Redesigning a minibinder for an SMP-30/Gluconolactonase/LRE-like protein

The target was an SMP-30/Gluconolactonase/LRE-like region domain-containing protein from the Terrabacteria group.

Target sequence: MHTTIDSATEVVSGIRFPEGNRWHDGRLWYSDMHTGEVFSLDPVTGAGPRLEATIDGQSSGLGWLSDGRLVVSAMNARSIVAVDADGTQSVFADLSPIESSLVNDLVVDEATGRTYIGAFGYDLYGGEELRPGPLYVVDPDGSVRSAADGLVFPNSMNVLPGTRTLVVSETWGGRLTAFDIAADGSLGGRREWAALPEGTTPDGSTVDAEGGIWVCSVDTGEFLRVVEGGTVTDRVDAPGLCAVDCALGGEDGRTLYLATADSYDPAVTARTRAGRISAVRVAVPGP

Starting binder sequence: MYYDDEFKEDFSKFPRSMLKYFKKTHPNPTKEDFKKLIRKVMSGPNQIRSFIRVFKEFKEKVEGDEELIELIELLLEALEEVAKE

Co-folded model of the target and the binder:
């Protein structure tokens, strides 16, 4: 498939920067990064978004623990916040003693209950020189351990279905990097999973049932379905926009939700609120 | 730690890759074309200043390609102007 965002169906608008796209329990979830607000909505009924949580500062990745609690990457606090069913928040994991940069996207490995989370590695908003970013692994009890380092701006991550393989996007490296997940949750076997087309700056991503990965190239405004090795099989173009994140969902898992924004700059997004999520139909469903 | 020459080489591919992409989509780019991109993809003036350092360093590594050097200089002018608001 090769199409443009103009042919997609709008699902929701008025967002600043729609990160953390997830499909969970029949609902589309997203994190409005610059406001710290986490929303969900049922795209079938057309009901507007429901505010699920507001964390202090910026928010990014979302996931769910085996006990059903929502977890949110609290970027500025350098922690993972857990939100229970009544809205009560607690610190699930505190990375601030060992990580001085903003934490970024996260993924919960459902097979083990462990969470993987990356960090910028440098003060992006303070204008520091770029430095390598790390990955951390968080055990179900909230204990934090180093998992990897040396990544060129680690961003979205996926556990490939039916495997013990973690694939992480490296935004400024223009690639997807794979690791083997060991029984204790440590990462090894670091390798290139895919070299992306020139210009690609991978931000959000989602894996499908065949192990293909939809990658959002934030700077080029492209959503690319990539298979191992880097072959692009499908594309949705969003010219002039940021391609922020995506998720596979819907009743049959074949609806691809596509998050776009007009700018990465918080001052611009505060004024315009032009972020939105749209939908297209795809051939391969989510896992 | 993965911060030595391997990291620097990995990151340095970004300036070249981005310029190639931009030229493909804008065969005769103007400074305003670059400024629109910068306003879209940069998170504010501090990040812009960080990337000015990146592209200045990249320019020093490019020899004998006068067209590419001119393109980088145009981009650097755009970055400087947007950084000033």
């Amino acid at each position: 498939m090769h199409t443009t965002i103009d042919s997609a169906t709008e699902v929701v608008s008025g967002i600043r920067f729609p990160e953390g796209n997830r499909w969970h329990d029949g609902r589309l979830w997203y994190s409005d990064m610059h406001t710290g607000e986490v929303f969900s909505l049922d795209p079938v009924t057309g009901a507007g978004p429901r505010l699920e949580a507001t964390i202090d500062g910026q928010s990014s990745g979302l996931g769910w623990l085996s006990d059903g609690r929502l977890v949110v990457s609290a970027m500025n606090a350098r922690s993972i916040v857990a939100v229970d069913a009544d809205g009560t928040q607690s610190v699930f994991a505190d990375l601030s003693p060992i990580e001085s940069s903003l934490v970024n996207d996260l993924v919960v490995d459902e097979a083990t209950g462990r969470t993987y989370i990356g960090a910028f590695g440098y003060d992006l908003y303070g204008g520091e020189e770029l430095r390598p970013g790390p990955l951390y692994v968080v055990d179900p009890d909230g204990s934090v351990r180093s998992a990897a380092d040396g990544l060129v701006f680690p961003n979205s991550m996926n556990v490939l279905p039916g495997t013990r393989t973690l694939v992480v996007s490296e935004t400024w490296g223009g690639r997807l990097t794979a690791f083997d997940i060991a029984a204790d949750g440590s990462l090894g076997g670091r390798r290139e999973w895919a070299a992306l087309p020139e210009g690609t700056t991978p931000d959000g991503s989602t894996v499908d049932a065949e192990g293909g990965i939809w990658v959002c190239s934030v700077d080029t405004g492209e959503f690319l379905r990539v298979v191992e090795g880097g072959t692009v099989t499908d594309r949705v173009d969003a010219p002039g926009l940021c391609a922020v994140d995506c998720a596979l969902g819907g009743e049959d898992g074949r609806t691809l939700y596509l998050a776009t924004a007009d700018s990465y700059d918080p001052a611009v997004t505060a004024r315009t609120r032009a972020g939105r999520i749209s939908a297209v139909r795809v051939a391969v469903p989510g896992p | 730690m993965y911060y030595d020459d391997e990291f620097k080489e990995d990151f340095s591919k970004f300036p070249r890759s981005m310029l190639k992409y931009f030229k493909k989509t804008h065969p005769n780019p103007t400074k305003e074309d670059f400024k629109k991109l910068i306003r879209k993809v940069m998170s504010g003036p501090n990040q812009i200043r960080s990337f000015i350092r990146v592209f200045k360093e990249f320019k020093e590594k490019v020899e004998g390609d006068e067209e590419l050097i001119e393109l980088i200089e145009l981009l650097l002018e755009a970055l400087e102007e947007v950084a000033k608001e």

Every structure and every statement about binding here came from computation, not from experiment.

1. V41N/N46I was predicted to weaken binding greatly relative to the starting design, the first parent. In the parent, Val41 on helix 2 rested against target Asp219, while Asn46 on helix 3 hydrogen-bonded to the backbone of target Tyr125 and lay against Gly126. The new design had no reliable placement on the target, so neither change could be singled out.

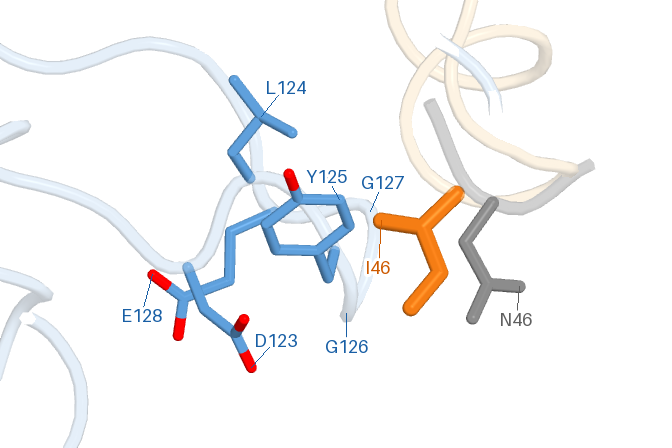
N46I, overlaid on the parent's pose near target Tyr125 and Gly126, with the old side chain gray, the new one orange and target residues blue. Each close-up shows one of several predicted models, with close polar atoms joined by dashes; some don't hold up in repeat predictions, and the text doesn't count them.

2. M1H/Y3E was predicted to destabilize the complex severely. Both positions lay in the binder's N-terminal loop, where Met1 had no persistent contact but Tyr3 leaned on target Arg131 and Pro132. The new binding mode was uncertain; possibly glutamate, despite a charge suited to arginine, could not replace the flat face of the ring.

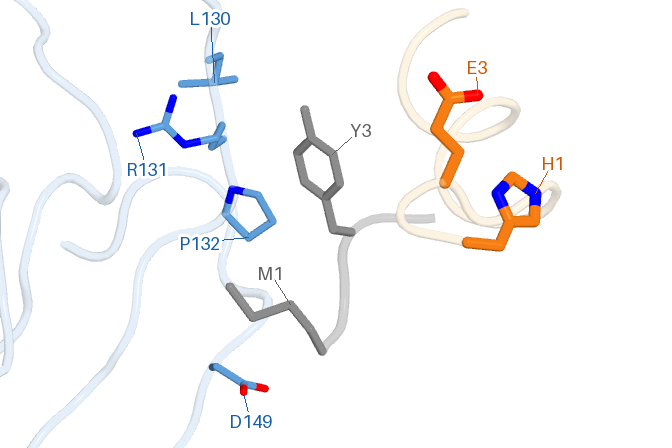
M1H/Y3E, overlaid on the parent's pose beside target Leu130, Arg131 and Pro132.

3. With F14L/Y21R, binding was predicted to weaken sharply. On the parent's helix 1, Phe14 met target Trp172, and Tyr21 covered target Gly199 and Thr220. Removing both rings probably cost the helix much of its packing surface, although the resulting complex was too uncertain to show what leucine or arginine did instead.

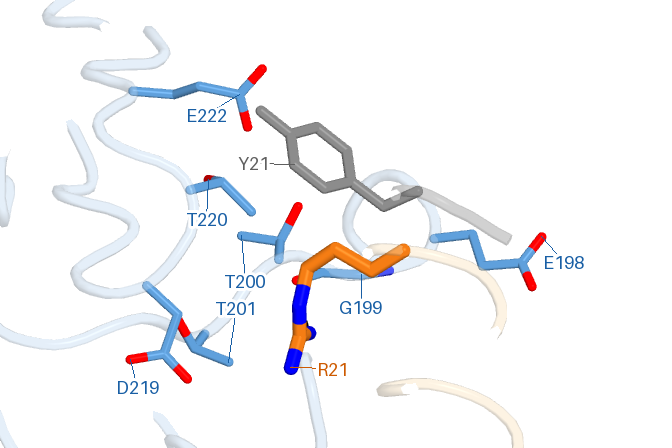
Y21R, with target Glu198, Gly199, Thr220 and Glu222.

4. F14M/R53Q was predicted to weaken binding by a wide margin. It replaced the binder's ring against target Trp172 with a flexible chain, and shortened the helix 3 residue that had hydrogen-bonded to the backbone of target Gly127. No dependable arrangement emerged. The result fitted a need for an aromatic at binder position 14, without isolating it.

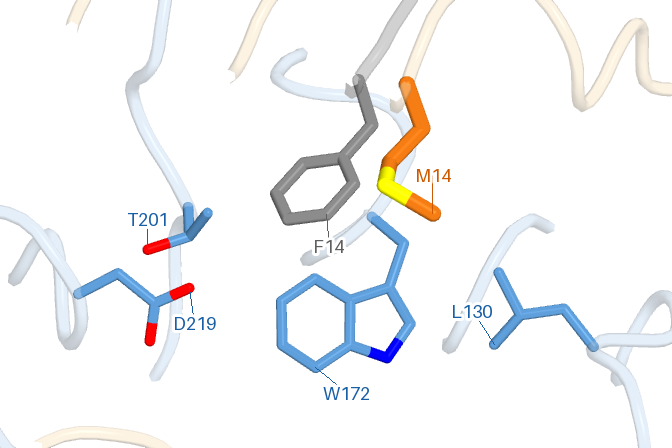
F14M, with target Leu130, Trp172 and Thr201.

5. Y21S/K40L was predicted to destabilize the complex. Lys40, on the parent's helix 2, ran along target Gly240, Leu241 and Cys242 and hydrogen-bonded to the backbones of Asp219 and Leu241, while its own backbone bonded to target Ser263 and Tyr264. A leucine side chain cannot donate hydrogen bonds, and serine offers little of tyrosine's surface. Either might explain why the design could not be placed with confidence.

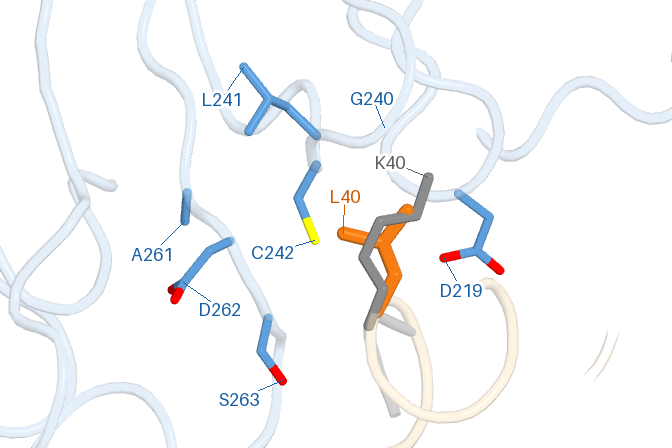
K40L, with target Asp219, Gly240, Leu241 and Cys242.

6. For Y21T/S43H, the prediction was weaker binding. Binder Ser43, in the loop between helices 2 and 3, had sat against target Tyr125. Histidine may have been too bulky there, or threonine too short to cover target Gly199 and Thr220 as Tyr21 had. The model gave no trustworthy contacts to decide between them.

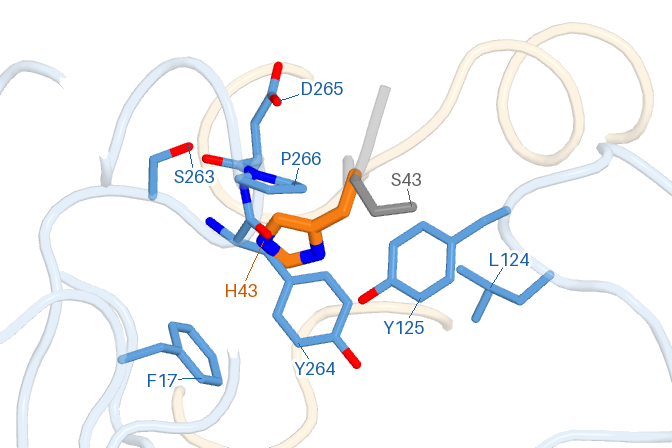
S43H, superposed on the parent's pose near target Tyr125 and Tyr264.

7. Y2I/K40P was predicted to destabilize the complex greatly. Binder Tyr2 had no lasting contact, which made position 40 the likelier cause. Proline lacks lysine's reach toward the backbone of target Asp219, and could also have distorted helix 2 where its main chain met target Ser263 and Tyr264. The binder's new position was left unresolved.

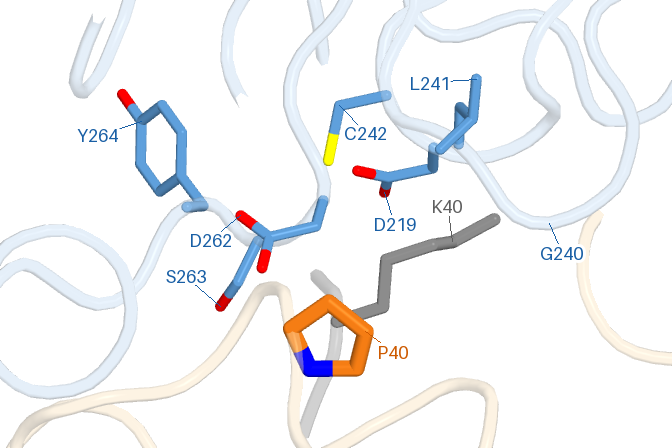
K40P, overlaid on the parent's pose with target Asp219, Ser263 and Tyr264.

8. S17N/M18Y brought a large predicted weakening of binding. On the parent's helix 1, Ser17 hydrogen-bonded to the backbone of target Gly199, and Met18 only grazed Gly199 and Asp219. Both replacements were larger and may have crowded a close approach to the target's main chain, but there was no credible docked model to confirm this.

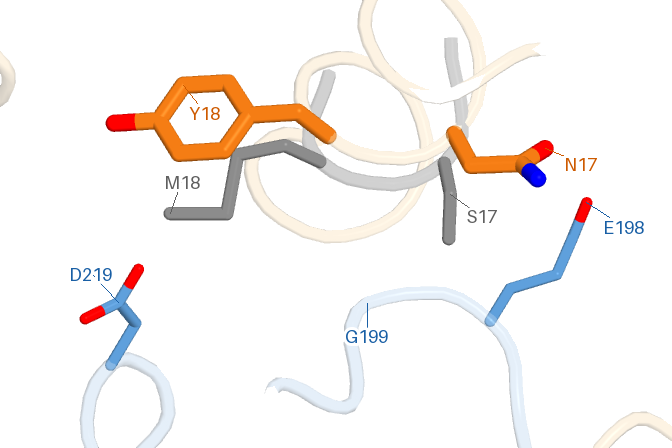
S17N/M18Y, superposed on the parent's pose beside target Glu198, Gly199 and Asp219.

9. With F11Y/S43R, the complex was predicted to be much less stable, and its geometry became uncertain. Binder Phe11, on helix 1, had nestled against target Leu130 and Trp172, a nonpolar setting where an added hydroxyl might find no partner. Arginine, like histidine before it, may also have been too large for the binder loop beside target Tyr125.

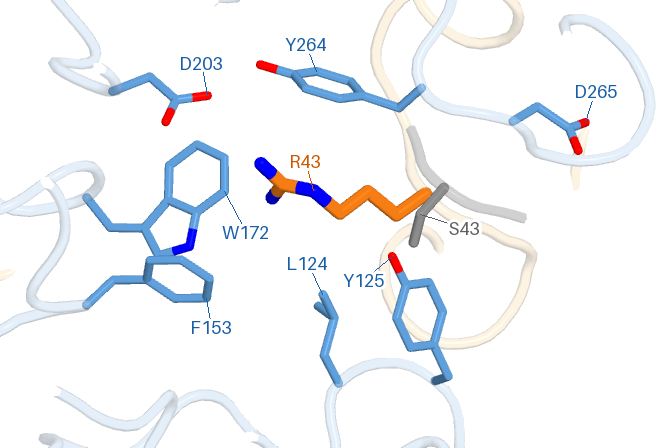
S43R, with target Leu124, Tyr125, Trp172 and Tyr264.

10. R39D/R53K was predicted to weaken binding markedly. Binder Arg39, on helix 2, had bonded to target Ser263 through its backbone, so its contacts did not explain a side-chain preference. Aspartate may have been unwelcome near this acidic target surface, or lysine may have failed to reproduce Arg53's bond to target Gly127. No convincing binding mode was found.

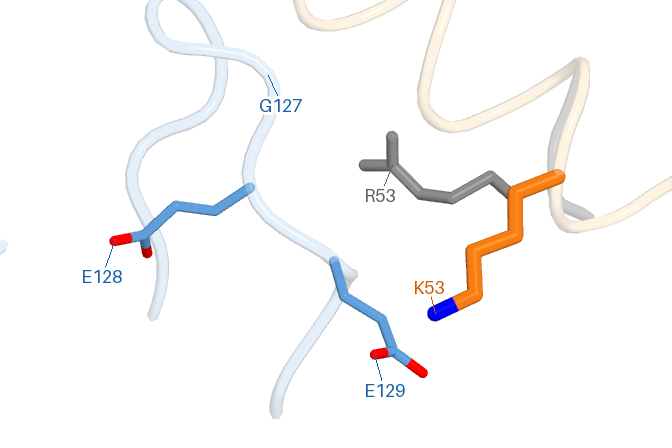
R53K, overlaid on the parent's pose near target Gly127, Glu128 and Glu129.

11. Y21H/Q47I was predicted to destabilize the complex strongly, leaving its arrangement in doubt. Gln47, on the binder's helix 3, had only brushed target Leu124, Gly127 and Trp172. Arginine, serine, threonine and now histidine at binder position 21 had all accompanied losses. That suggested tyrosine's broad ring suited target Gly199 and Thr220, though each design carried a second change.

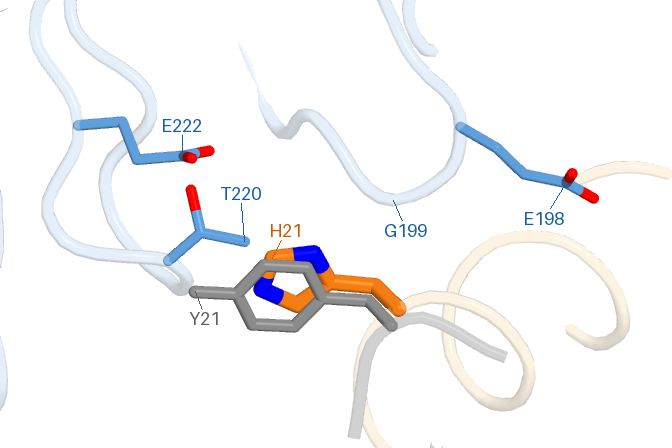
Y21H, with target Glu198, Gly199 and Thr220.

12. S12L/K40R was predicted to strengthen binding greatly, and this design became the parent. Binder position 12, on helix 1, had no consistent target contact before or after. Arg40 kept lysine's packing along target Gly240, Leu241 and Cys242, its hydrogen bond to the Asp219 backbone and its main-chain pairing with Tyr264, but lost the bonds to Leu241 and Ser263. The contacts therefore did not explain the gain. Arginine's broad, charged tip may have fitted better, or leucine may have steadied helix 1.

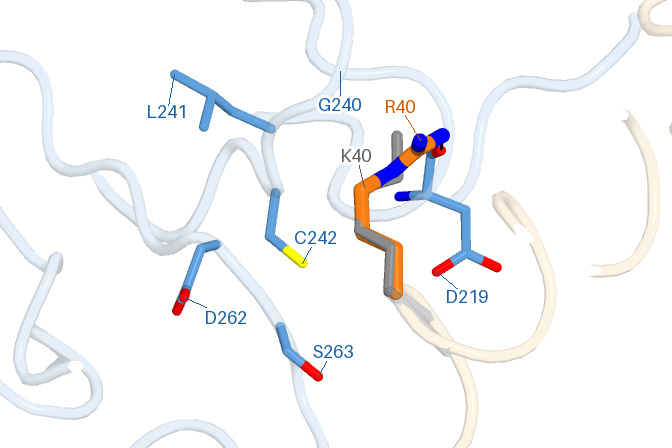
K40R, with target Asp219, Gly240, Leu241 and Cys242.

13. Y3D/S50D was predicted to weaken binding severely against the new parent. In that parent, Tyr3 made no sustained contact, and Ser50 on helix 3 lay against target Gly127. The design could not be positioned reliably. One plausible reason was repulsion between binder Asp50 and the target loop carrying Glu128 and Glu129.

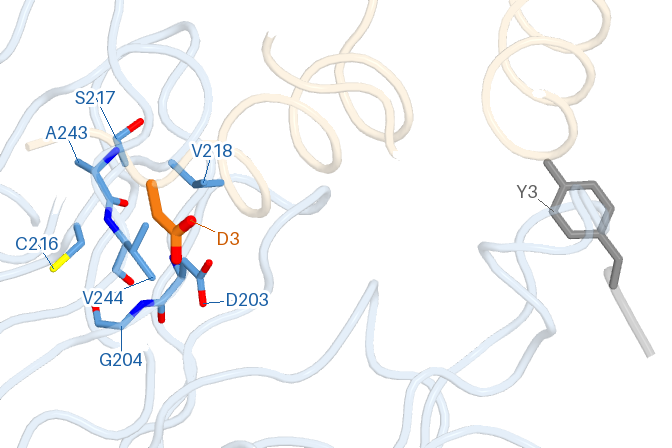
Y3D, superposed on the parent's pose, with target Asp203, Cys216 and Val218 among the residues drawn.

14. N46D/S50L was predicted to stabilize the complex, and both changes were carried forward into the next parent. Binder Asp46 stayed against target Gly126 but gave up the hydrogen bond to the Tyr125 backbone. Leu50 kept the contact with target Gly127 and also reached Leu130. Elsewhere, binder Asp10 gained packing with target Val152, and binder Lys13 came near the like-charged target Arg175. The added nonpolar contact plausibly outweighed the costs, though neither change was tested alone.

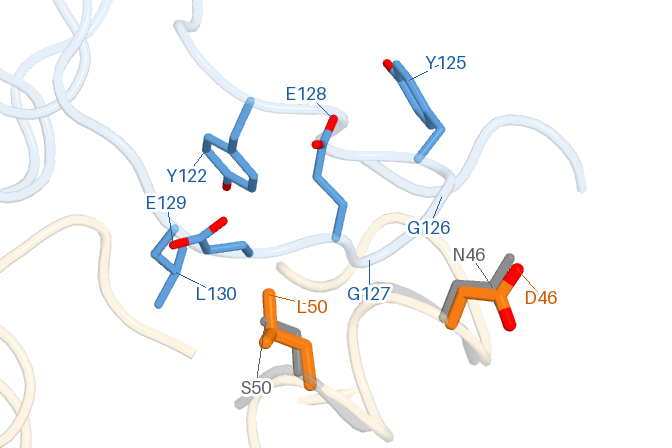
N46D/S50L, with target Tyr125, Gly126, Gly127 and Leu130.

15. With F7Y/R39P, binding was predicted to weaken greatly. Phe7, on the parent's helix 1, had fitted among target Leu130, Arg131, Pro132 and Val152, whereas tyrosine touched only Pro132 and Gly150. Binder Phe11 left target Trp172 and picked up Arg131 and Val152, while binder Tyr3 and Leu50 lost their packing with target Arg131 and Leu130, respectively. Pro39 kept the backbone bond to target Ser263. The pattern suggested that the hydroxyl had upset the nonpolar cluster, although proline could also have strained helix 2.

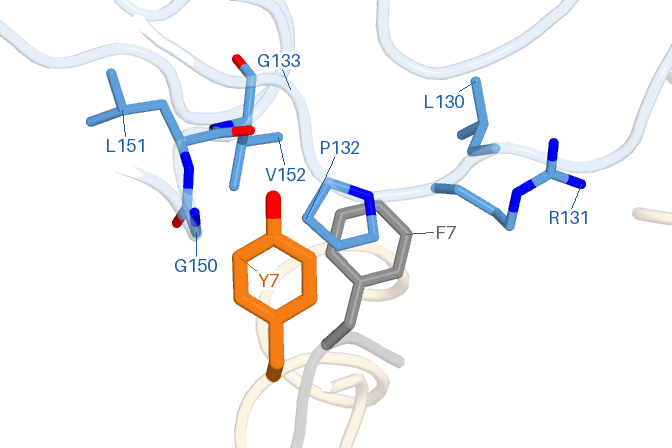
F7Y, with target Leu130, Pro132, Gly150 and Val152.

16. L37K/S43V left predicted binding about the same, so the parent was kept. On the binder's helix 2, Leu37 had scarcely reached target Asp219, and lysine formed a salt bridge with it. Val43 retained serine's contacts with target Tyr125 and Tyr264 and added Leu124. The backbone of binder Tyr3 gained a bond to target Glu129, while binder Arg53 lost its bond to Gly127. Gains and losses may have cancelled, and a salt bridge often barely repays the cost of shedding water.

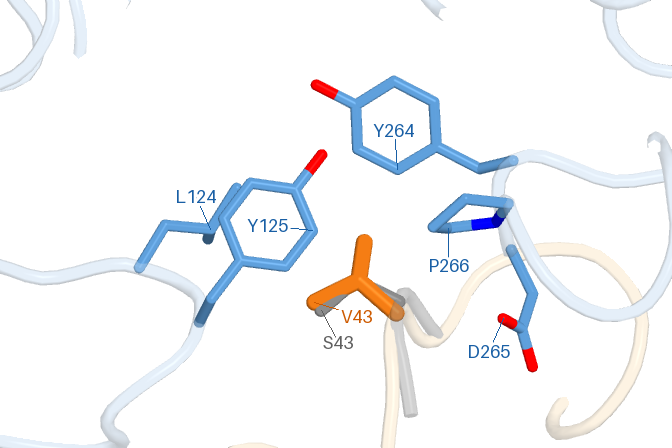
S43V, with target Leu124, Tyr125 and Tyr264.

17. After K20R/F55Y, the predicted stability of the complex was essentially unchanged, and neither change was retained. On the binder's helix 1, Arg20 still lay against target Glu198 but lacked lysine's salt bridge. Position 55, on helix 3, had no regular target contact with either ring. Binder Leu50 gained packing with target Glu128, binder Tyr3 lost its packing with Arg131, and binder Lys13 no longer sat near Arg175, so relieved repulsion may have offset the losses.

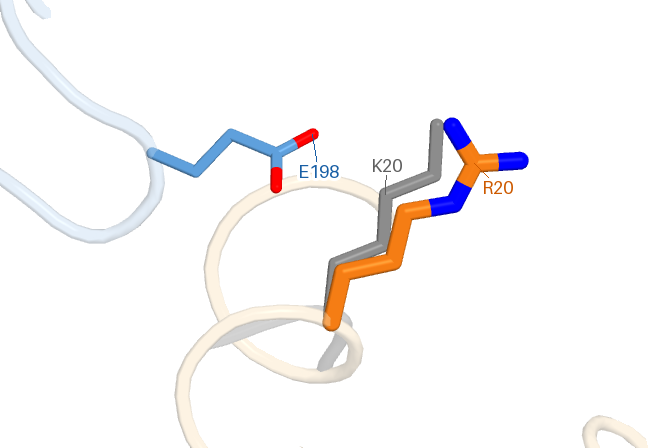
K20R, with target Glu198.

The best design was the one from step 14. It carried S12L/K40R/N46D/S50L and was predicted to bind far more strongly than the starting binder, with a confidently modelled interface.

Final binder sequence: MYYDDEFKEDFLKFPRSMLKYFKKTHPNPTKEDFKKLIRRVMSGPDQIRLFIRVFKEFKEKVEGDEELIELIELLLEALEEVAKE

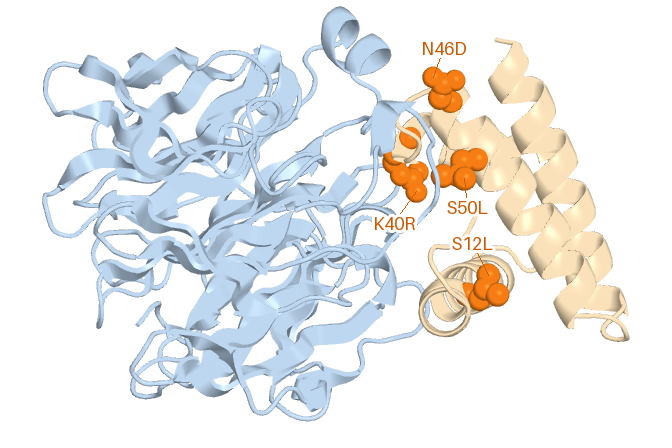
The whole final complex, with the target pale blue, the binder pale orange and the side chains changed from the start as orange spheres.

The predictions favored a binder with an aromatic face on helix 1: Phe7 against target Leu130, Arg131, Pro132 and Val152, Phe11 and Phe14 against target Trp172, and Tyr21 over target Gly199 and Thr220. Polar contacts lined that face in the best design, with binder Asp10 paired to target Arg175, Lys20 to target Glu198, and the small Ser17 bonded to the target backbone at Gly199.

On helix 2, they favored a long, positive hydrogen-bond donor at position 40, arginine in the best design, reaching the backbone of target Asp219 while the binder's main chain met Ser263 and Tyr264. Binder position 43 suited a compact residue, serine or valine. On helix 3, leucine at 50, reaching target Leu130, was favored together with aspartate at 46.

The changes to avoid, by these predictions, were removing the helix 1 rings, adding hydroxyls at 7 or 11, enlarging 17 and 18, placing bulky residues at 43, putting proline at 39 or 40, and introducing acids at 3, 39 or 50. Because every change came paired with another, each of these single-position preferences remained an inference.